A ranked series of nanobody variants against a HicB-like antitoxin

The target was a HicB-like antitoxin domain-containing protein from Bacillales, or possibly one domain of it.

Target sequence: MKKDRYIYPAIFDDDSDGISVEFPDLPGCFTCGDTEEEALQMAKEALALHLYGLEQENGAIPEPSKLSDIQYKNNKTVAFIEVWMPPFRYEMEKRR

Starting nanobody, numbered sequentially along the chain: DVQLVESGGGLVQAGGSLRLSCAASGFTSRIPYMYWGRQAPGKGREWVSGILPKKGTIYYASSVKGRFTISRDNAKNTLYLQMNNLKPEDTALYYCATESRDSPNYPRLEEYWGQGTQVTVSS

Computed backbone of the complex, before any changes:
Amino acid sequence: MKKDRYIYPAIFDDDSDGISVEFPDLPGCFTCGDTEEEALQMAKEALALHLYGLEQENGAIPEPSKLSDIQYKNNKTVAFIEVWMPPFRYEMEKRR
Amino acid sequence: DVQLVESGGGLVQAGGSLRLSCAASGFTSRIPYMYWGRQAPGKGREWVSGILPKKGTIYYASSVKGRFTISRDNAKNTLYLQMNNLKPEDTALYYCATESRDSPNYPRLEEYWGQGTQVTVSS
């Protein structure tokens, strides 16, 4: 069932040449940024883009993991990423 | 215009190897996130392996880890997938894709897709 609001945990890895972002619940959903602000913006967009693709294919949308179930190395950070889909869907439809 | 052209597919017996190539062109600035996906007949698309732009962190789907190796030649803008120990369940149309951060407006991310190259693994 298609929702308008999604929240998923993302793992941020701050390294010497940027910040990488991965979503443990969403295979293939990765992005990066040069700053924390950019990485957060890209995380929101990558999440929305991935979910939009699943919606368009009527694919199963995995349930988000609880924070307690996520394992990561000490030098990484977990944050919850929230997306509001309607504006994203509108902009994607305009690109057609 | 961003363009992605896959090659290297074919028919191979189980246990065999193939090397796929994806020639990329039309990027204006950054080396983007690039990945391989595949689509078996009658199934949805499956992400296979990706390589991040900066330091080049590499990820694999669990179904292919240890058998497939992704690599990238930045000078040629070409992405490779070395596929070893192929199994019949690896049969699919393999496509490369990219996620660019260069759009001037929201959303800044754009996806581009190749047409794919067929890999068929016989028993």
């Amino acid at each position: 069932m298609k929702k308008d609001r999604y929240i998923y945990p993302a793992i941020f890895d701050d390294d010497s040449d940027g910040i990488s972002v991965e979503f443990p619940d969403l295979p293939g959903c990765f992005t990066c940024g040069d700053t924390e602000e950019e990485a957060l913006q890209m995380a929101k967009e990558a999440l929305a883009l991935h979910l939009y693709g699943l919606e368009q294919e009527n694919g199963a949308i995995p349930e988000p993991s609880k924070l307690s179930d996520i394992q990561y190395k000490n030098n990484k950070t977990v944050a919850f990423i929230e997306v509001w889909m309607p504006p994203f869907r509108y902009e994607m439809e305009k690109r057609r | 215009d961003v363009q992605l052209v896959e090659s290297g597919g074919g028919l191979v017996q189980a246990g065999g190897s193939l090397r796929l190539s994806c020639a990329a062109s039309g990027f204006t600035s950054r080396i983007p996130y690039m990945y391989w996906g595949r689509q078996a007949p009658g199934k949805g698309r499956e992400w296979v392996s990706g390589i991040l732009p900066k330091k080049g962190t590499i990820y694999y789907a669990s179904s292919v880890k240890g058998r497939f190796t992704i690599s990238r030649d930045n000078a040629k803008n070409t992405l490779y997938l070395q596929m070893n120990n192929l199994k019949p369940e690896d049969t699919a149309l393999y496509y490369c894709a990219t996620e660019s951060r260069d759009s001037p407006n929201y959303p800044r991310l754009e996806e581009y897709w190749g047409q794919g190259t067929q890999v068929t693994v016989s028993s």

Every structure and binding outcome described here came from prediction, with nothing measured.

The first candidate carried E110L, in the binder's CDR3, and its predicted binding increased over that of the starting design. The glutamate had rested against target R95 and formed a salt bridge with it, whereas the leucine lay against target M92 in the same helical stretch. An exposed salt bridge often gains little over leaving both charges in water, so a nonpolar contact with methionine may have been worth more. E110L was kept, and this candidate became the reference, the best design so far and the basis for further substitutions.

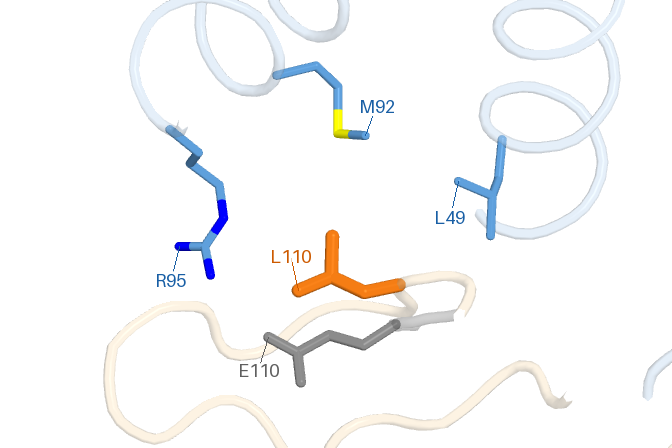
E110L is shown with the old side chain in gray, the new one in orange, and target L49, M92 and R95 in blue. These views use one predicted model apiece and draw its polar contacts as dashes; the text goes by what most predictions agree on, which may be fewer bonds.

Y106R, also in CDR3, left the nanobody a weaker predicted binder than the reference. The tyrosine had lain against target E91 and R95, but the arginine found no lasting partner, and binder S103 lost its hydrogen bond to target R95. A flexible, positive side chain was probably a poor replacement for a flat ring beside a target arginine. The tyrosine stayed.

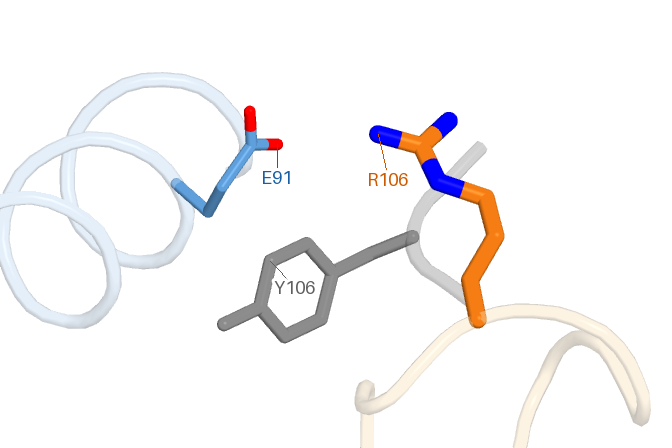
Y106R is shown near target E91, with the old binder laid onto the new pose.

Y106P, at the same position, was a predicted step back from the reference. Proline only grazed target E45 in place of the ring's contacts with target E91 and R95, and binder L110 came away from target M92. Binder R101 also switched its salt bridge from target E45 to E38. Together, the two substitutions suggested that the aromatic ring supplied a useful surface that neither arginine nor proline could match, and the reference was unchanged.

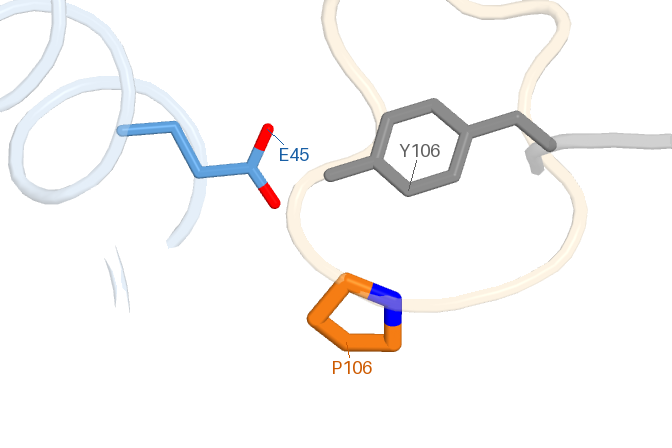
Y106P is shown near target E45, with the old binder laid onto the new pose.

For the E99G candidate, altered near the start of CDR3, the interface was predicted to bind far worse. The glutamate had leaned on target L49, presumably through the carbon portion of its side chain. With glycine, the binder could not be placed on the target reliably, so there were no new contacts to interpret. Removing the side chain may have left a gap or loosened the base of the loop. The substitution was dropped.

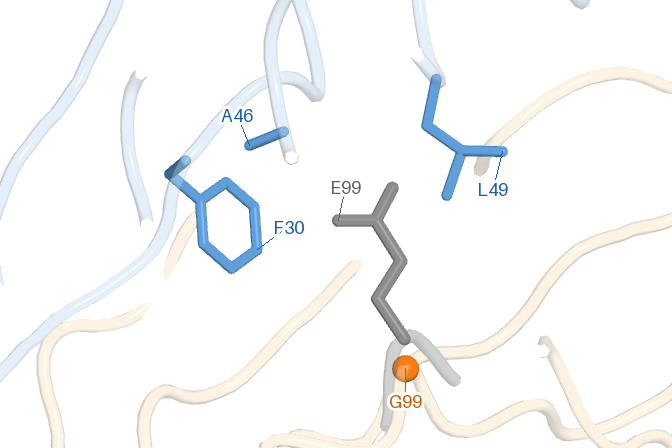
E99G is shown with target F30, A46 and L49.

Once R101G was introduced into CDR3, the modelled interaction weakened greatly. In the reference, the arginine formed a salt bridge with target E45, while glycine made no persistent contact. The binder shifted on the target, and its R30 lost salt bridges to target D34 and E38. New contacts, including a salt bridge from binder D102 to target R95, evidently did not compensate. A long, positive side chain seemed to suit this acidic part of the target, and the arginine was retained.

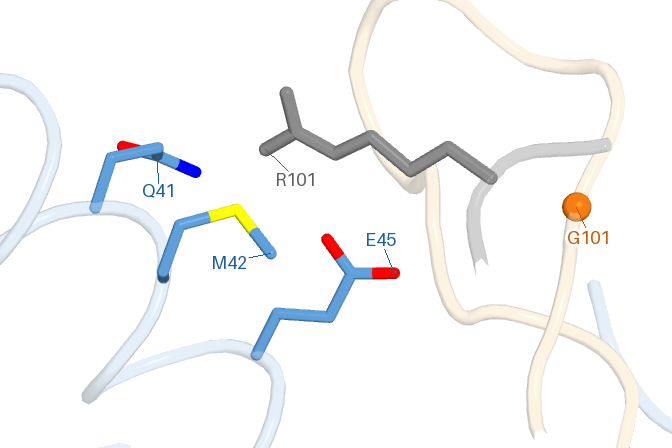
R101G is shown with target Q41, M42 and E45.

According to the model, Y33E in CDR1 probably impaired recognition of the target severely. The tyrosine had donated a hydrogen bond to the backbone of target G28 and set its ring against target F30. The glutamate candidate gave no trustworthy arrangement of the complex. A carboxylate can neither donate that bond nor offer an aromatic face, which may explain the result. It was not carried forward.

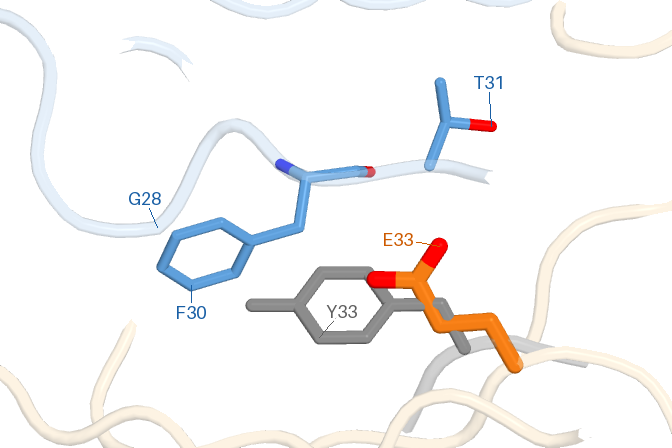
Y33E is shown with target G28, F30 and T31.

The computed change in binding for Y59W, in CDR2, was a large decrease. Tryptophan preserved the tyrosine's contact with target F30 and even added a hydrogen bond to target E22, so the local contacts did not explain the loss. Elsewhere, binder L52 parted from target T31, and binder K55 lost a backbone hydrogen bond to target D17. The larger ring may have disturbed how the rest of CDR2 sat. The reference kept its tyrosine.

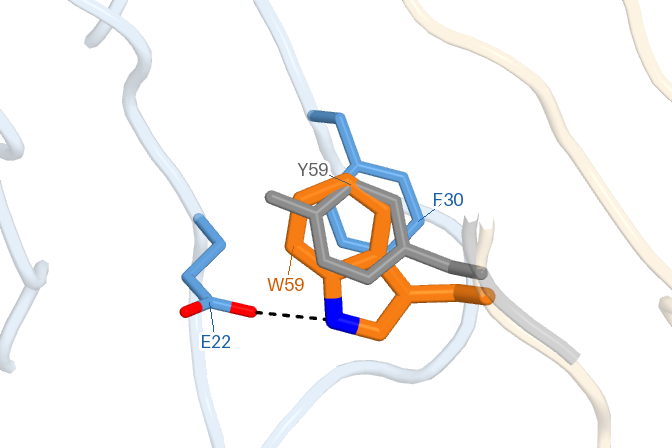
Y59W is shown with target E22 and F30.

Y33F, which removed just the hydroxyl from the CDR1 tyrosine, made the nanobody a much weaker binder in the prediction. Phenylalanine could not hydrogen-bond to the backbone of target G28, and it also failed to hold the contact with target F30. The binder moved, losing the salt bridges of its R30 and the contact between its L52 and target T31. An aromatic ring alone was apparently insufficient, perhaps because the hydroxyl helped to seat it. This candidate was set aside.

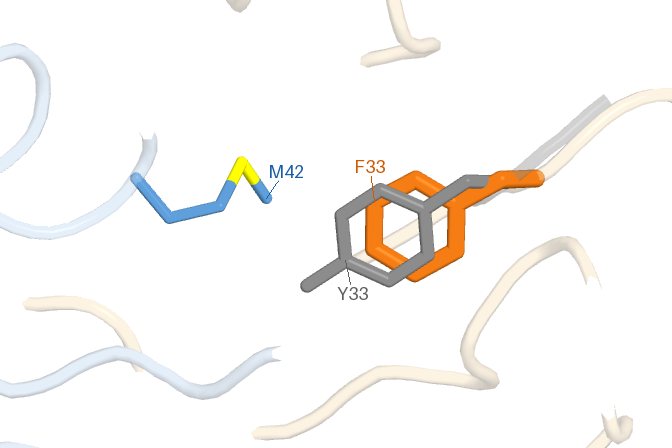
Y33F is shown with target M42, with the old binder laid onto the new pose.

P32V, one position earlier in CDR1, was a large predicted improvement on the reference. The proline had made no consistent contact, whereas valine reached target M42. Binder Y33 settled against target G28, and binder K55 traded its backbone hydrogen bond with target D17 for a bond to the backbone of target G18. The salt bridge from binder R30 to target D34 disappeared, as did the contact between binder P53 and target C32. The gain could have come from pairing valine with a nonpolar methionine, from releasing proline's constraint on the loop, or from both. The candidate, carrying E110L and P32V, became the reference.

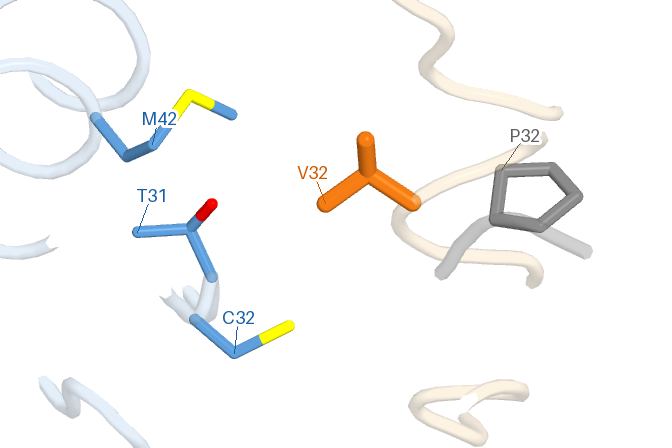
P32V is shown with target T31, C32 and M42.

With L110Y in CDR3, the interface was expected to bind about as well as before. In the new reference, the leucine only brushed target L49, M92 and R95, and tyrosine made fuller contact with the latter two. Binder Y106, however, lost a backbone hydrogen bond to target R95. Either of these bulky, uncharged side chains appeared to serve at position 110, and leucine remained.

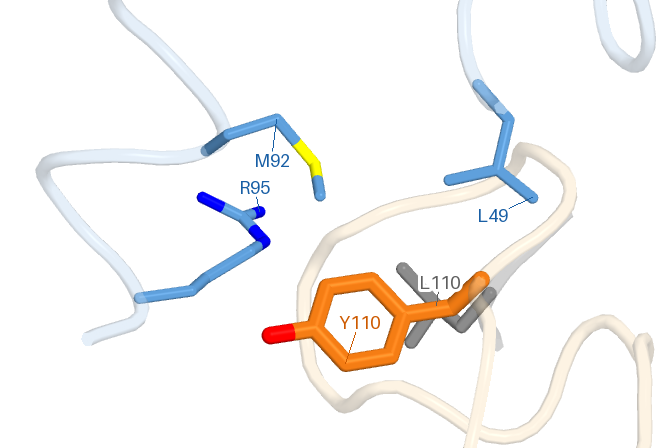
L110Y is shown with target L49, M92 and R95.

After E99I was made in CDR3, the predicted interaction persisted at about the same strength. Isoleucine lay against target L49 as glutamate had, suggesting that the earlier glycine result reflected the loss of a side chain more than the loss of a charge. Binder Y33 also lost its hydrogen bond to target G28 at no evident net cost, so that bond alone was unlikely to explain the preference for tyrosine there. The reference did not change.

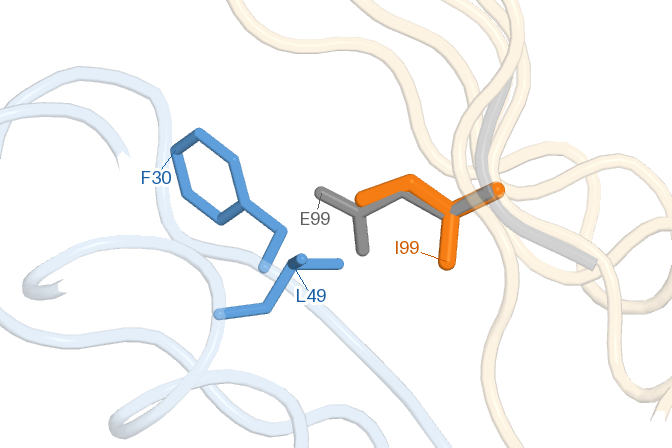
E99I is shown with target F30 and L49.

By the model's estimate, R108F in CDR3 probably left recognition of the target intact. The arginine had engaged target E45 through a backbone hydrogen bond, with no salt bridge, and phenylalanine rested against the same residue. Binder N105 and Y106 lost backbone hydrogen bonds to target R95, while Y106 gained contact with target E91. The positive charge at position 108 seemed to contribute little, but the ring offered no advantage and was not adopted.

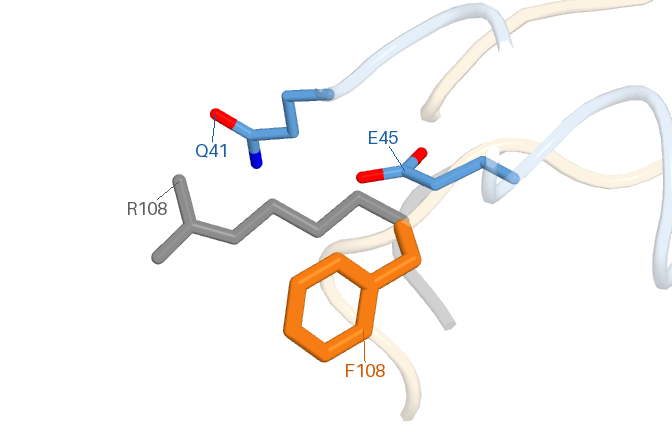
R108F is shown with target Q41 and E45.

For E99T, the computed change in binding was negligible. Threonine only skimmed target L49, where glutamate had made firmer contact. Close packing against that leucine therefore seemed dispensable. Since glutamate, isoleucine and threonine all served and glycine did not, the side chain may mainly have supported the shape of CDR3, although glycine was tried on an earlier reference. Glutamate was left in place.

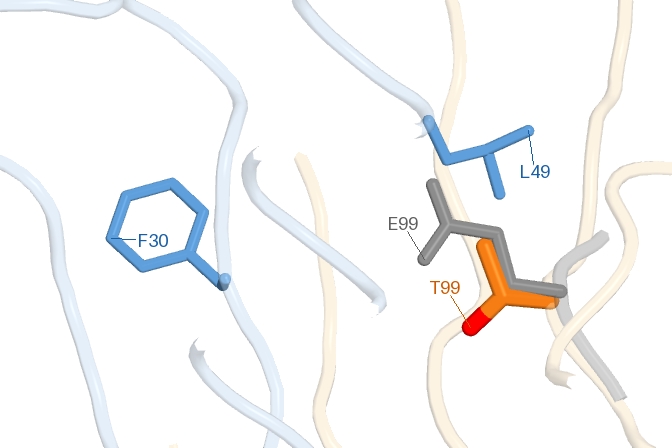
E99T is shown with target F30 and L49.

R108G left the nanobody an about equally good predicted binder. Glycine maintained the backbone hydrogen bond to target E45, and the only contact lost was a backbone hydrogen bond between binder N105 and target R95. The contrast with R101G was instructive: two arginines in one loop had both contacted target E45, but glycine was tolerated only where the contact needed no binder side chain. The reference stood.

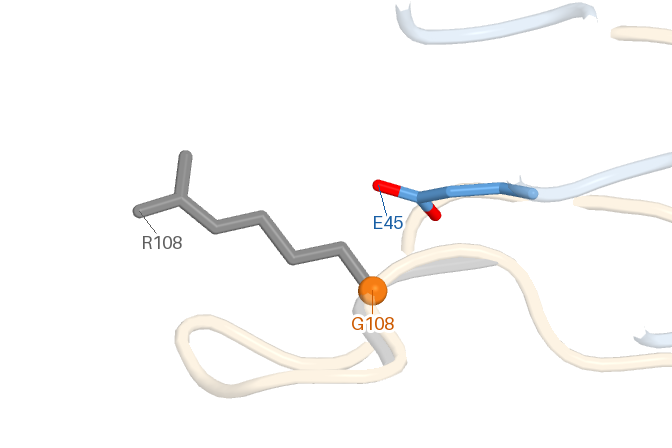
R108G is shown with target E45.

R30D, a charge reversal in CDR1, came out level with the reference in predicted binding. The arginine had only a glancing contact with target E38, and aspartate had no regular partner. Binder R30 had formed salt bridges in an earlier reference, but by now it apparently sat at the margin of the interface, where even a negative charge was tolerated. The substitution was not kept.

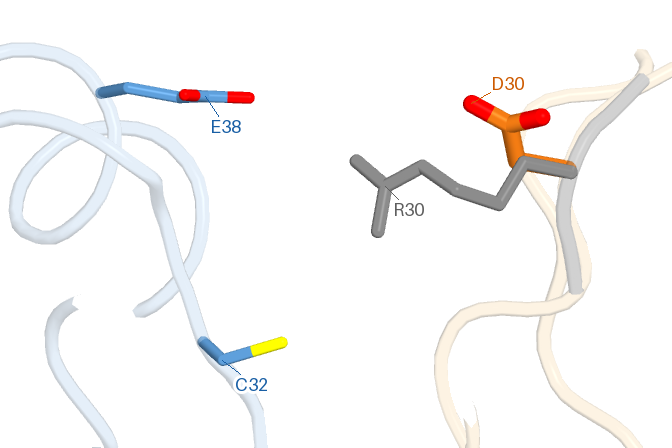
R30D is shown with target C32 and E38.

For the R108Q candidate, the modelled interface bound much as the reference did. Glutamine lay against target E45, the partner in the arginine's backbone hydrogen bond. Binder P107 drew away from target F88 and E91, while binder Y106 gained contact with target E91 and R95, and binder L110 with target M92. This part of CDR3 seemed able to exchange contacts at little cost. The arginine stayed.

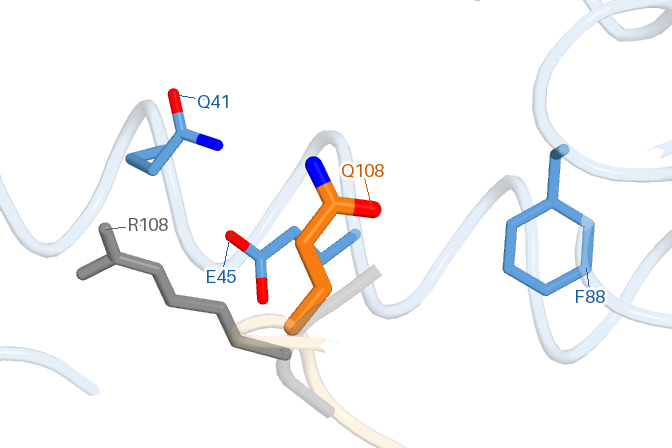
R108Q is shown with target Q41, E45 and F88.

Once Y33N was introduced into CDR1, the predicted interaction weakened sharply. Asparagine formed a hydrogen bond to the backbone of target F30, but gave up the tyrosine's bond to target G28 and its packing against target G28 and F30. Binder R101 also lost contact with target M42, and binder Y106 with target F88. Read alongside glutamate and phenylalanine, this suggested that the site favored a ring and a polar tip together. The tyrosine was retained.

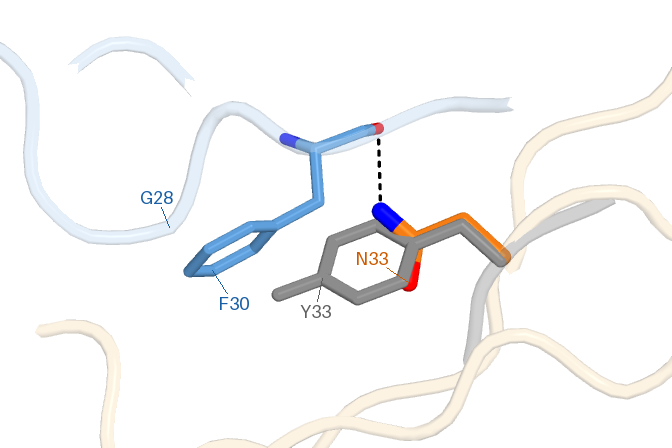
Y33N is shown with target G28 and F30.

The best design of the series carried P32V and E110L. It was predicted to bind far better than the starting nanobody, and its interface was modelled with confidence.

Final sequence: DVQLVESGGGLVQAGGSLRLSCAASGFTSRIVYMYWGRQAPGKGREWVSGILPKKGTIYYASSVKGRFTISRDNAKNTLYLQMNNLKPEDTALYYCATESRDSPNYPRLLEYWGQGTQVTVSS

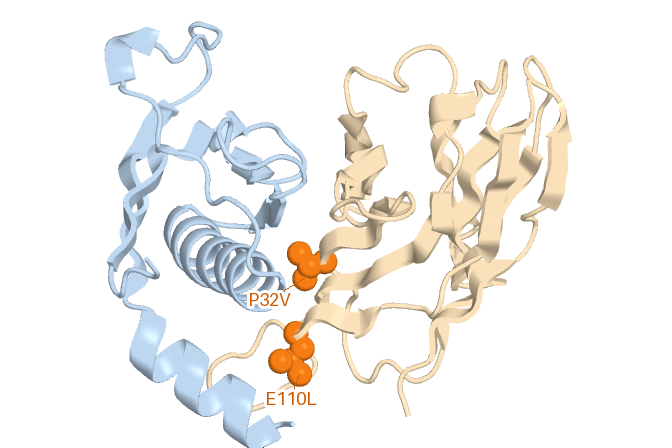
The whole final complex is shown with the target in pale blue, the binder in pale orange, and the side chains changed by P32V and E110L as orange spheres.

Overall, the predictions favored a binder that covered the target's surface around G28 and F30 with well-fitted rings. Binder Y33 and Y59 gathered there with L52 and framework W47, although the latter two were never varied. Along the target's helices, the predictions favored a small nonpolar valine at binder position 32 against target M42, and an arginine at 101 within reach of target E38 or E45. Near target F88, M92 and R95, they favored tyrosine at binder position 106 and an uncharged leucine or tyrosine at 110.

Other binder residues contributed modelled contacts but went untested. Binder L109 lay among target M42, E45, A46 and L49, and binder P107 against target F88, E91 and R95. Binder R45, K54 and K55 formed salt bridges with target E57, D34 and D15, respectively.

The predictions left room for varied side chains at binder positions 99 and 108, and for either charge at 30. They weighed against glycine at 99 or 101, tryptophan at 59, proline at 32, glutamate at 110, and every replacement tried for the tyrosines at 33 and 106.